Designing a nanobody against an archaeal DUF424 protein

Let's begin with an arginine. It sits on a loop of our target, a DUF424 domain-containing protein from Candidatus Woesearchaeota, and our starting nanobody meets it with a hydrogen bond, a salt bridge and a backbone pairing all at once. Every structure and binding effect we discuss is predicted by computer, and none is measured at the bench.

Here is the target: MIAKQHKTENGTVLAVVDEKLAGKKFEEGRLQLDLSADFYNGEKVSEEELLQLMKSAYIINITGKKSVEIAIRNNFIEKDAIIVIAGIPHAQCVILRSESFYTRRL

And here is the starting nanobody: QVQLVESGGGSVQAGGSLRLSCAASGSTLKRFHYGWFRQAPGKEREGVAALRFFQAVYYYADSVKGRFTVSLDNAKNTVYLQMNSLKPEDTALYYCAAGKRPDDRDYNEEVYEYWGQGTQVTVSA

Modelled complex:
């Protein structure tokens, strides 16, 4: 998988894409899926490295059958959050990070 | 508490180009999808282009596909609409909009929670 961290004021956005899809563009009707942007231009990571990155992310933006399956299997993304464009699964998940003891008691 | 301010409108001759900007401010901007809408005199407002999922998924109306490009500058919190090969039919008031909930099938105005005041684009024959 290819992964890139993007720092924002609200936390880290993690961009993930399957290696075979990286740098490609796809169209279906009026929709475009653009995986050629610098947003996805990250580094190769193992599945274990990816799981560590997802644990610290504020937003996970993930594309490709392999990458999405890993995220679902590890409970980072729900199946109903997936959209399919040109046969390619894509999902985005917002993770609200807790830094205080008070949020744990719930 | 999200504010959207459009700029870059103006007058141009047919075949010309304009770049619209939408400066976004507020506490949750990175979680939104963004859209551009337009309303010509005597017509209903219509969707033109959108960025649905943070820099990955784009929508274009058939009338603008291949001529217009939507983009996002994360550092500036600014959404752009690059308009090339402009036609008189592109004359309208252009609105920037933002919302948290994507509609997977249709772009309609109801999914957009925040709207700018609009910027006028006029294309002369």
């Amino acid at each position: 998988m290819i992964a890139k961290q993007h720092k924002t004021e609200n936390g880290t956005v993690l961009a993930v894409v399957d290696e075979k899809l990286a740098g490609k563009k796809f169209e279906e009707g009026r929709l475009q899926l653009d995986l050629s942007a610098d947003f996805y231009n990250g580094e190769k990571v193992s599945e274990e490295e990816l799981l560590q990155l997802m644990k610290s992310a504020y937003i996970i933006n993930i594309t490709g059958k392999k990458s999405v399956e890993i995220a679902i299997r590890n409970n980072f993304i729900e199946k109903d959050a997936i959209i399919v464009i040109a046969g390619i699964p894509h999902a985005q998940c917002v993770i609200l990070r807790s830094e205080s003891f008070y949020t744990r008691r719930l | 508490q999200v504010q959207l301010v459009e700029s870059g409108g103006g007058s141009v001759q047919a075949g010309g180009s304009l770049r619209l900007s939408c400066a976004a401010s507020g506490s949750t901007l990175k979680r939104f999808h963004y859209g551009w809408f337009r309303q010509a005199p005597g017509k209903e407002r219509e969707g033109v282009a959108a960025l649905r999922f943070f820099q990955a998924v784009y929508y274009y109306a058939d009338s603008v596909k291949g001529r217009f490009t939507v983009s996002l500058d994360n550092a500036k919190n600014t959404v752009y609409l690059q308009m090339n090969s402009l036609k008189p039919e592109d004359t309208a008031l252009y609105y920037c909009a933002a919302g948290k909930r994507p509609d997977d099938r249709d772009y309609n105005e109801e999914v957009y929670e925040y709207w700018g005041q609009g910027t006028q684009v006029t294309v002369s024959a």

Residues are numbered straight along each chain, without antibody conventions. That arginine is the target's Arg30, and the binder reaches it with Tyr59, Tyr60 and Asp62. The binder's CDR2 runs alongside the neighboring target strand, pairing backbones with Gln32 and Asp34, while CDR1 lies near the target's Tyr58. In each round, a script makes one or two replacements in the current lead.

Round 1 changes Lys30 to Leu in CDR1 and Tyr59 to Glu in CDR2. The lysine grazes the target's Thr8 and Ile59; the tyrosine rests against target Arg30 and Leu31 and hydrogen bonds to the arginine. Predicted affinity is about the same, and we keep the starting design. Leu30 finds no steady partner, while Glu59 keeps the packing and forms a salt bridge with Arg30, perhaps trading one polar link for another.

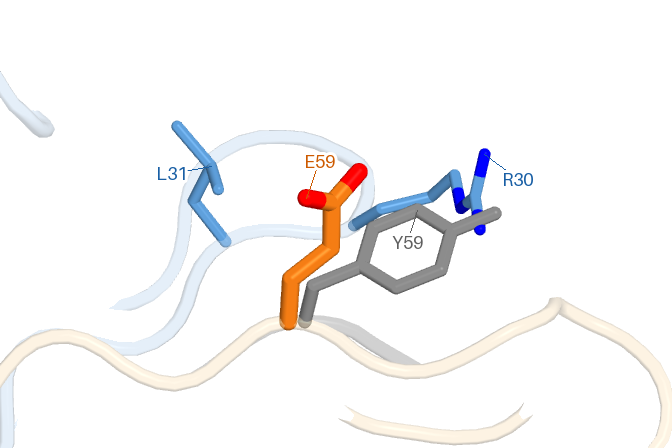
Tyr59 to Glu beside target Arg30 and Leu31, with the old side chain gray, the new one orange and target residues blue. Here and below, any dashes link polar atoms that lie close in one sampled model; the text follows the consensus of the predictions, so the two can differ.

Round 2 takes Arg31 to Gln in CDR1 and Arg52 to Leu in CDR2. Arg31 lies against the target's Tyr58 and Val94, and Arg52 only brushes its Leu31. The modelled interaction gets stronger, and both replacements enter the lead. Gln31 now hydrogen bonds to that tyrosine, whereas Leu52 remains peripheral. The new bond is a plausible cause, though this pair cannot settle the credit.

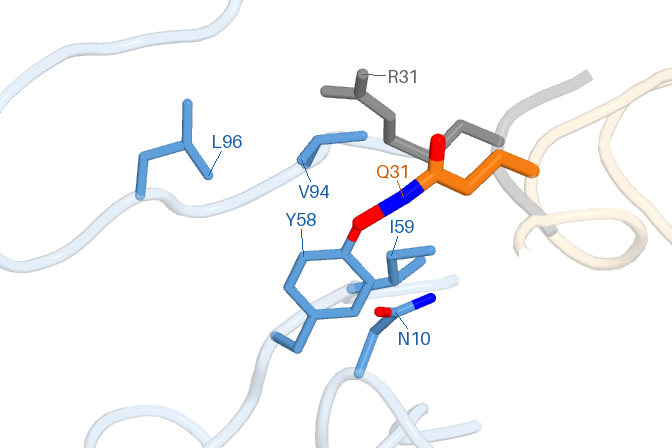
Arg31 to Gln, with target Asn10, Tyr58, Ile59 and Val94.

In round 3 we have Val57 to Thr in CDR2 and Asp103 to Asn in CDR3. The valine nestles against the target's Ile85 and His90; the aspartate hardly reaches its Arg104. Predicted affinity falls. Thr57 keeps Ile85 but loses His90, and Asn103 merely skims target Ile83. Threonine has valine's shape with a hydroxyl in place of a methyl, which may suit this greasy spot less well.

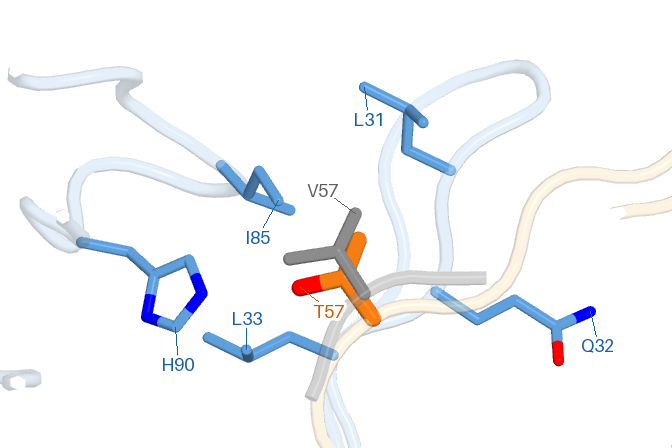
Val57 to Thr, with target Leu31, Leu33, Ile85 and His90.

Round 4 pairs Tyr59 to Gln with Arg101 to Asp. Tyr59 holds the target's Arg30 and Leu31, while Arg101, in CDR3, has only a glancing contact with target Arg104. This is a far poorer predicted binder. The complex can no longer be placed with confidence, so we have no contacts to interpret, and either the lost ring or the reversed charge could be responsible.

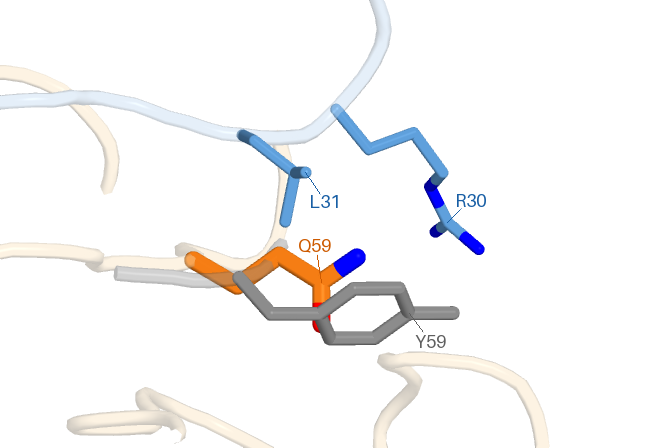
Tyr59 to Gln, with target Arg30 and Leu31.

Round 5 brings Ala56 to Trp in CDR2 and Tyr107 to Ile in CDR3. The alanine pairs its backbone with target Asp34 and touches Tyr40; the tyrosine leans on target Leu31. Predicted affinity hardly moves, and the lead stays. Trp56 keeps those contacts and adds Ala37 and Phe39. Ile107 lets go of Leu31, which the binder's Arg105 picks up. There seems to be room at 56, although gains and losses may be cancelling.

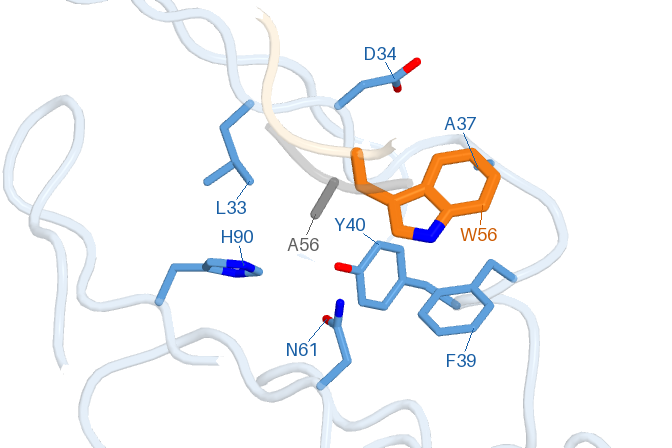
Ala56 to Trp, with target Asp34, Ala37, Phe39 and Tyr40.

Round 6 replaces two CDR2 neighbors, Val57 to Leu and Tyr58 to Asn. Val57 contacts the target's Ile85 and His90. The binder's Tyr58 pairs its backbone with target Gln32 and lays its ring against Asp34. The modelled interaction gets weaker. Leu57 trades His90 for Leu31 and Leu33, and Asn58 adds a hydrogen bond to Gln32 but leaves Asp34. The pose shifts, and the binder's Phe53 and Lys65 lose contacts too, suggesting that the reshaped strand seats less well.

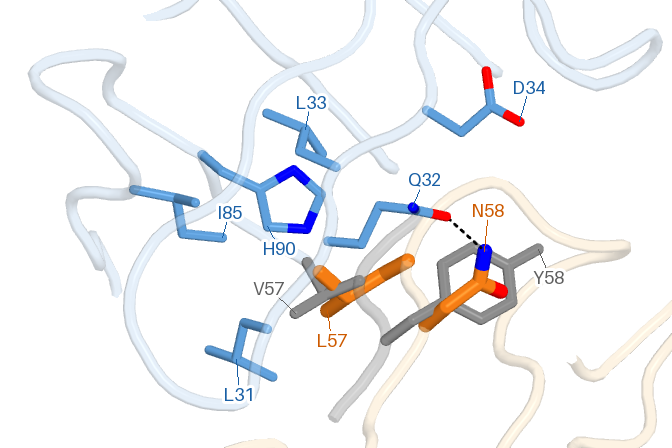
Val57 to Leu and Tyr58 to Asn, with target Leu31, Gln32, Leu33, Asp34, Ile85 and His90.

For round 7, it's Lys30 to Asp and Phe54 to Trp. In the current lead, the lysine touches the target's Thr8, and the phenylalanine, in CDR2, meets its Phe39. Predicted affinity rises, and we carry both forward. Asp30 hydrogen bonds to target Thr8, Asn10 and Tyr58, while Trp54 spreads across Thr8, Val13 and Phe39. A carboxylate among hydrogen bond donors and a broader ring on a largely nonpolar patch could each contribute.

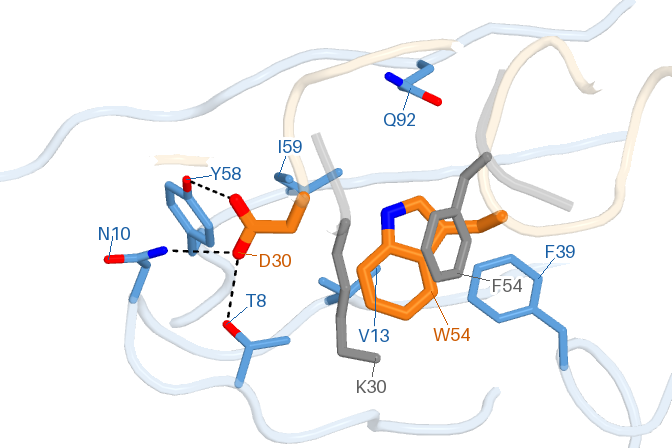
Phe54 to Trp and Lys30 to Asp, with target Thr8, Asn10, Val13, Phe39 and Tyr58.

Round 8 makes a single replacement, Val57 to Ser, at the contact with target Ile85 and His90. It is predicted to impair binding. Serine hydrogen bonds to His90 but gives up the packing, and contacts rearrange as far away as CDR1. Apparently a polar bond here doesn't repay the loss of a snug nonpolar fit.

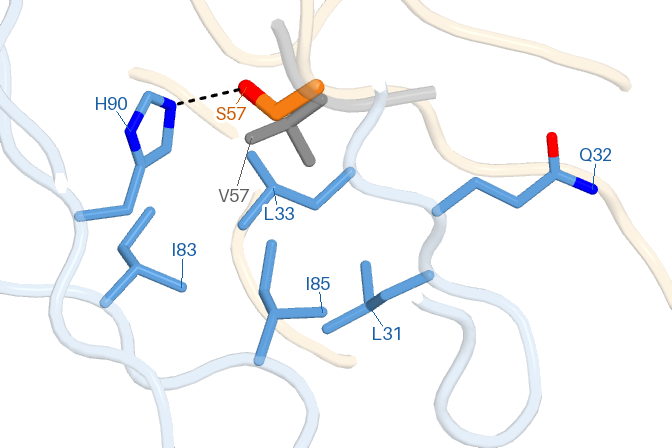
Val57 to Ser, with target Leu33, Ile83, Ile85 and His90.

Round 9 tries Gln55 to Phe, at a CDR2 position just within reach of the target's Asp34, Ala37 and Tyr40. Predicted affinity is lower. The new ring does find target Phe39, but the binder's Asp30 loses its hydrogen bonds to Thr8 and Tyr58. The local gain may come at CDR1's expense.

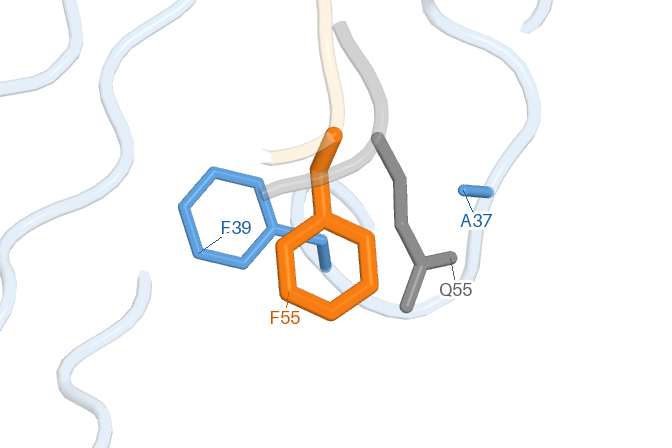
Gln55 to Phe, with target Ala37 and Phe39.

Round 10 combines Phe53 to Ser with Tyr58 to Glu, both in CDR2. These rings rest on the target's Gln92 and Asp34, respectively. The result is a poorer predicted binder. Ser53 hydrogen bonds to target His90, and Glu58 preserves the backbone pairing but puts a negative charge beside Asp34. Repulsion is a reasonable suspect, as is the loss of either ring.

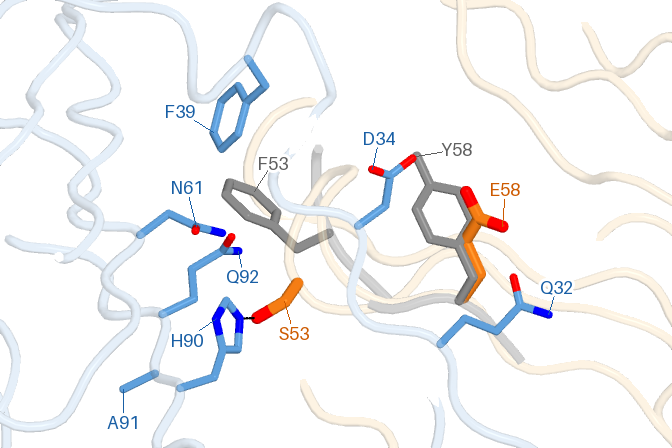
Phe53 to Ser and Tyr58 to Glu, with target Gln32, Asp34, His90 and Gln92.

Round 11 returns to the partner of target Arg30 and Leu31, with Tyr59 to Leu alone. The modelled interaction weakens. Leucine still lies against both residues, but its side chain cannot hydrogen bond to the arginine. Packing alone seems insufficient here.

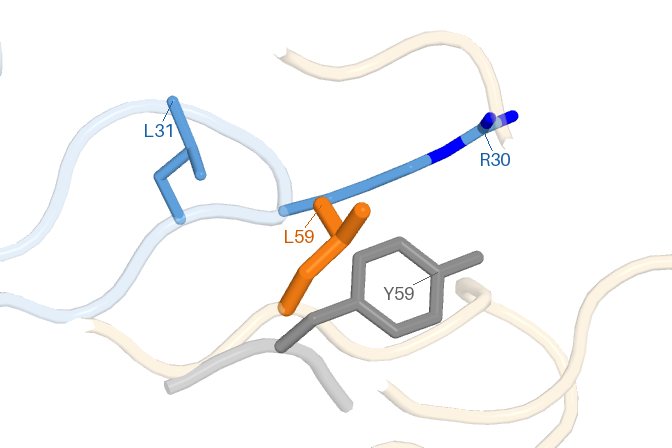
Tyr59 to Leu, with target Arg30 and Leu31.

In round 12, the replacement is Val57 to Pro, again next to target Ile85 and His90. Predicted affinity drops. Proline keeps only Ile85, and the neighboring Ala56 loses its backbone bond to target Asp34. Proline's constrained backbone probably distorts the strand pairing.

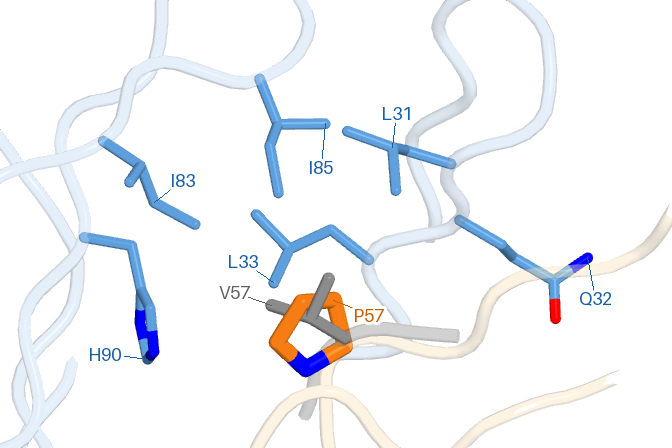
Val57 to Pro, with target Gln32, Leu33, Ile85 and His90.

Round 13 takes Thr28 to Asn in CDR1 and Tyr58 to Val. The threonine scarcely meets target Asn10, while the tyrosine engages target Gln32 and Asp34. The modelled interaction gets much weaker. Asn28 stays on the fringe. Val58 retains the backbone pairing but no longer covers Asp34, and the binder's Val57 slips off His90. The ring may help seat this stretch, although we haven't removed it on its own.

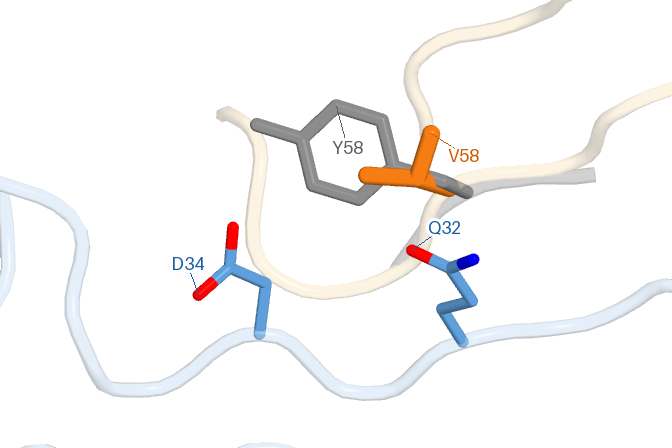
Tyr58 to Val, with target Gln32 and Asp34.

Round 14 couples Trp54 to Phe with Val57 to Ile. The tryptophan covers target Thr8, Val13 and Phe39, and the valine sits against Ile85 and His90. Together they are predicted to impair binding. Phe54 loses Thr8, Ile57 adds Ile83, and the binder's Gln31 loses its hold on target Tyr58 and Val94. The smaller ring or the bulkier neighbor may be unsettling the fit.

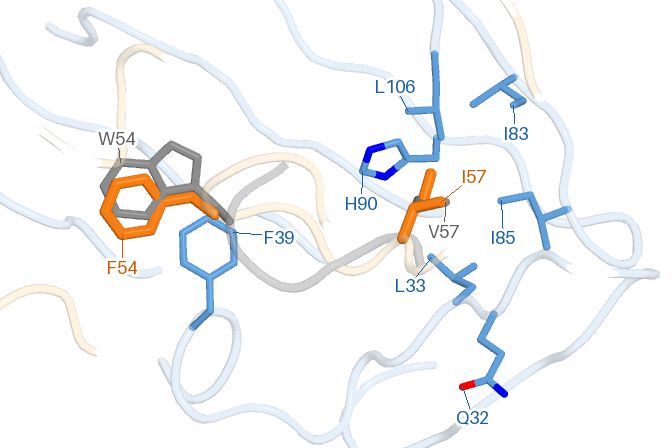
Val57 to Ile and Trp54 to Phe, with target Phe39, Ile83, Ile85 and His90.

Round 15 is Leu52 to Arg, restoring the original residue where leucine only skims target Leu31. Predicted affinity rises sharply, and this becomes the current lead. Arg52 now hydrogen bonds to the target's His90 and lies along Gln92, which it didn't do at the start. Its long reach and polar tip likely pay off in the altered surroundings, even though Asp30 releases Thr8 and Phe53 releases Gln92. In hindsight, Gln31 probably drove the gain in round 2.

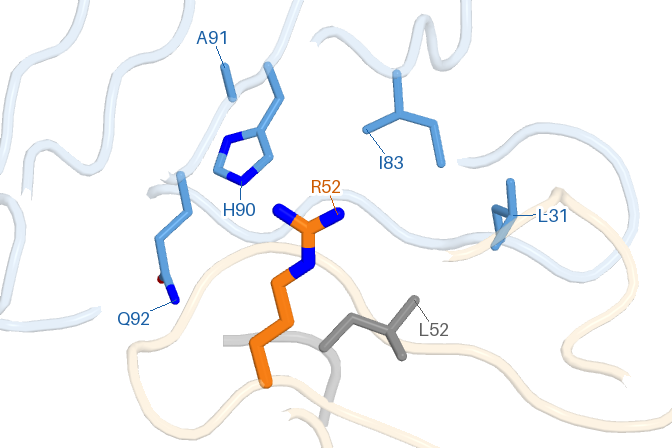
Leu52 to Arg, with target Leu31, His90 and Gln92.

Round 16 makes Asp30 to Ser and Ala56 to Gly. The aspartate hydrogen bonds to target Asn10 and Tyr58; the alanine pairs with Asp34 and touches Tyr40. Predicted affinity is far lower. Ser30 makes neither hydrogen bond, and Gly56 keeps the backbone pairing but loses Tyr40. Both the missing carboxylate and glycine's flexibility could be costly.

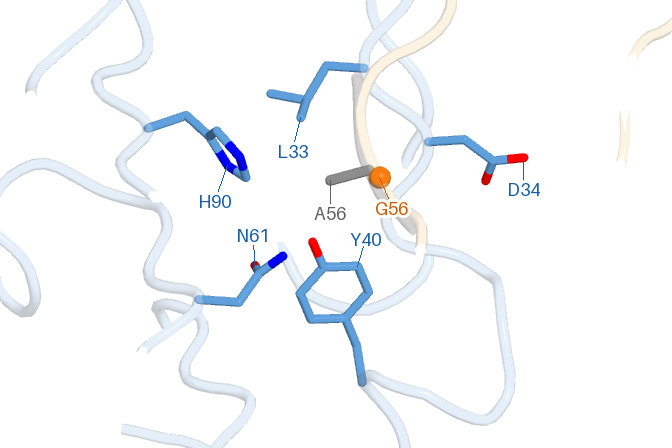
Ala56 to Gly, with target Asp34 and Tyr40.

Round 17 joins Asp30 to Ser with Tyr59 to Glu, altering the links to target Asn10 and Tyr58 on one side and target Arg30 on the other. We get a much poorer predicted binder. The pose shifts, Ser30 makes a backbone hydrogen bond with target Gln92 instead, and Glu59 lies against Arg30 without the salt bridge of round 1. Loosening both sites may be what lets the nanobody slide.

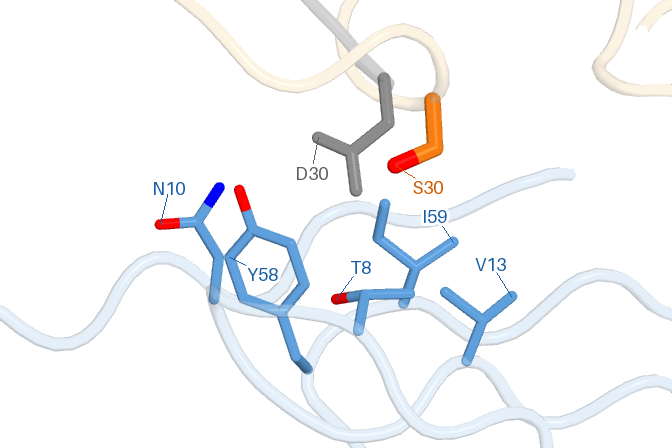
Asp30 to Ser, with target Thr8, Asn10, Tyr58 and Ile59.

Round 18 has Tyr59 to Ala and Arg101 to Val. The tyrosine grips target Arg30 and Leu31, while the binder's arginine has no steady partner. Predicted affinity falls steeply. Ala59 scarcely reaches either residue, Val101 also finds no partner, and the binder's Asp62 and Arg105 lose their salt bridges to target Arg30 and Glu28. Tyr59 may support this network, but an indirect role for Arg101 remains possible.

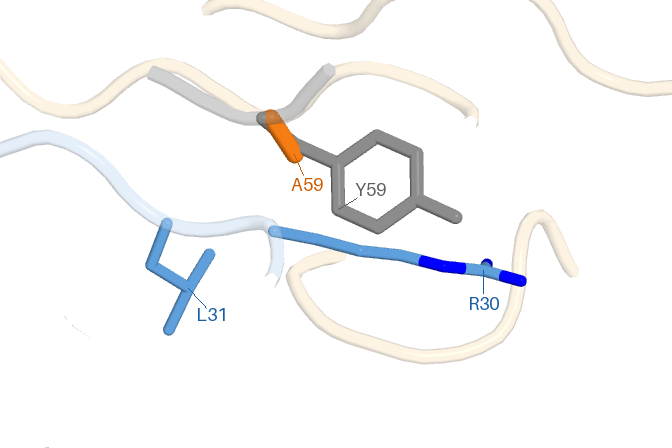
Tyr59 to Ala, with target Arg30 and Leu31.

Round 19 is Asp30 to Asn alone, at the hydrogen bonds to target Asn10 and Tyr58. The modelled interaction gets far weaker. Asparagine is nearly the same size, yet it makes only faint contacts, and the binder's Arg105 also loses its salt bridge to Glu28. This points to the carboxylate itself, a stronger hydrogen bond acceptor than an amide.

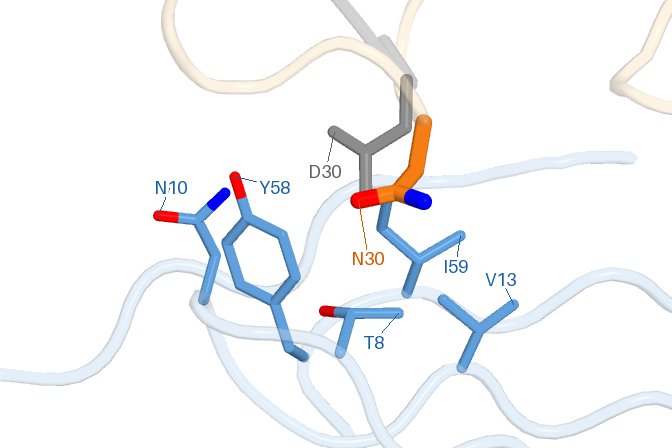
Asp30 to Asn, with target Thr8, Asn10, Tyr58 and Ile59.

Our best design is therefore the lead from round 15: QVQLVESGGGSVQAGGSLRLSCAASGSTLDQFHYGWFRQAPGKEREGVAALRFWQAVYYYADSVKGRFTVSLDNAKNTVYLQMNSLKPEDTALYYCAAGKRPDDRDYNEEVYEYWGQGTQVTVSA

It differs from the start by Lys30 to Asp, Arg31 to Gln and Phe54 to Trp. Its predicted affinity is far higher, and its interface is modelled with confidence.

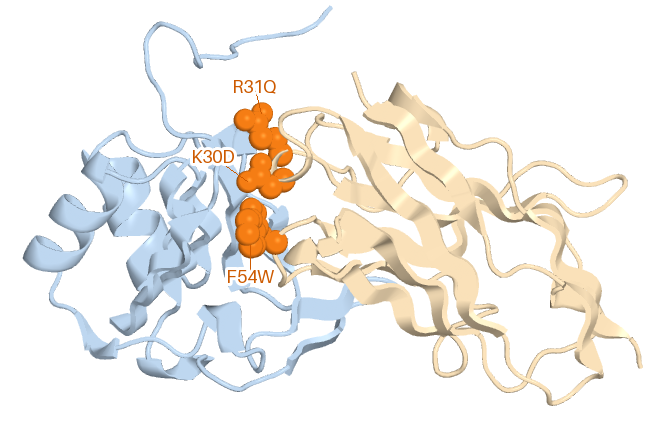
The whole final complex, with the target pale blue, the binder pale orange and side chains that differ from the start as orange spheres.

So what does this target want? The predictions favor a CDR2 strand whose backbone, at binder positions 56, 58 and 60, pairs with target Asp34, Gln32 and Arg30. Along it, they favor valine at 57 against Ile85 and His90, tyrosine at 58 over Asp34, and at 59 a residue such as tyrosine that both packs against Arg30 and bonds to it. The binder's Asp62, Lys65 and Arg105, never varied, add salt bridges to target Arg30, Glu27 and Glu28.

Beyond the strand, the clearest preferences are aspartate at 30, facing target Asn10 and Tyr58, and arginine at 52, reaching His90. Glutamine at 31, bonded to target Tyr58, and tryptophan at 54, over Val13 and Phe39, are also favored, though neither is tested alone.

The predictions argue against a neutral residue in place of Asp30, phenylalanine at 55, serine or proline at 57, and a purely nonpolar side chain at 59. With less certainty, since the evidence comes from paired replacements, they also discourage resizing Val57, trimming Ala56 to glycine, and removing the ring at binder position 58, whether for a smaller residue or for an acid facing Asp34.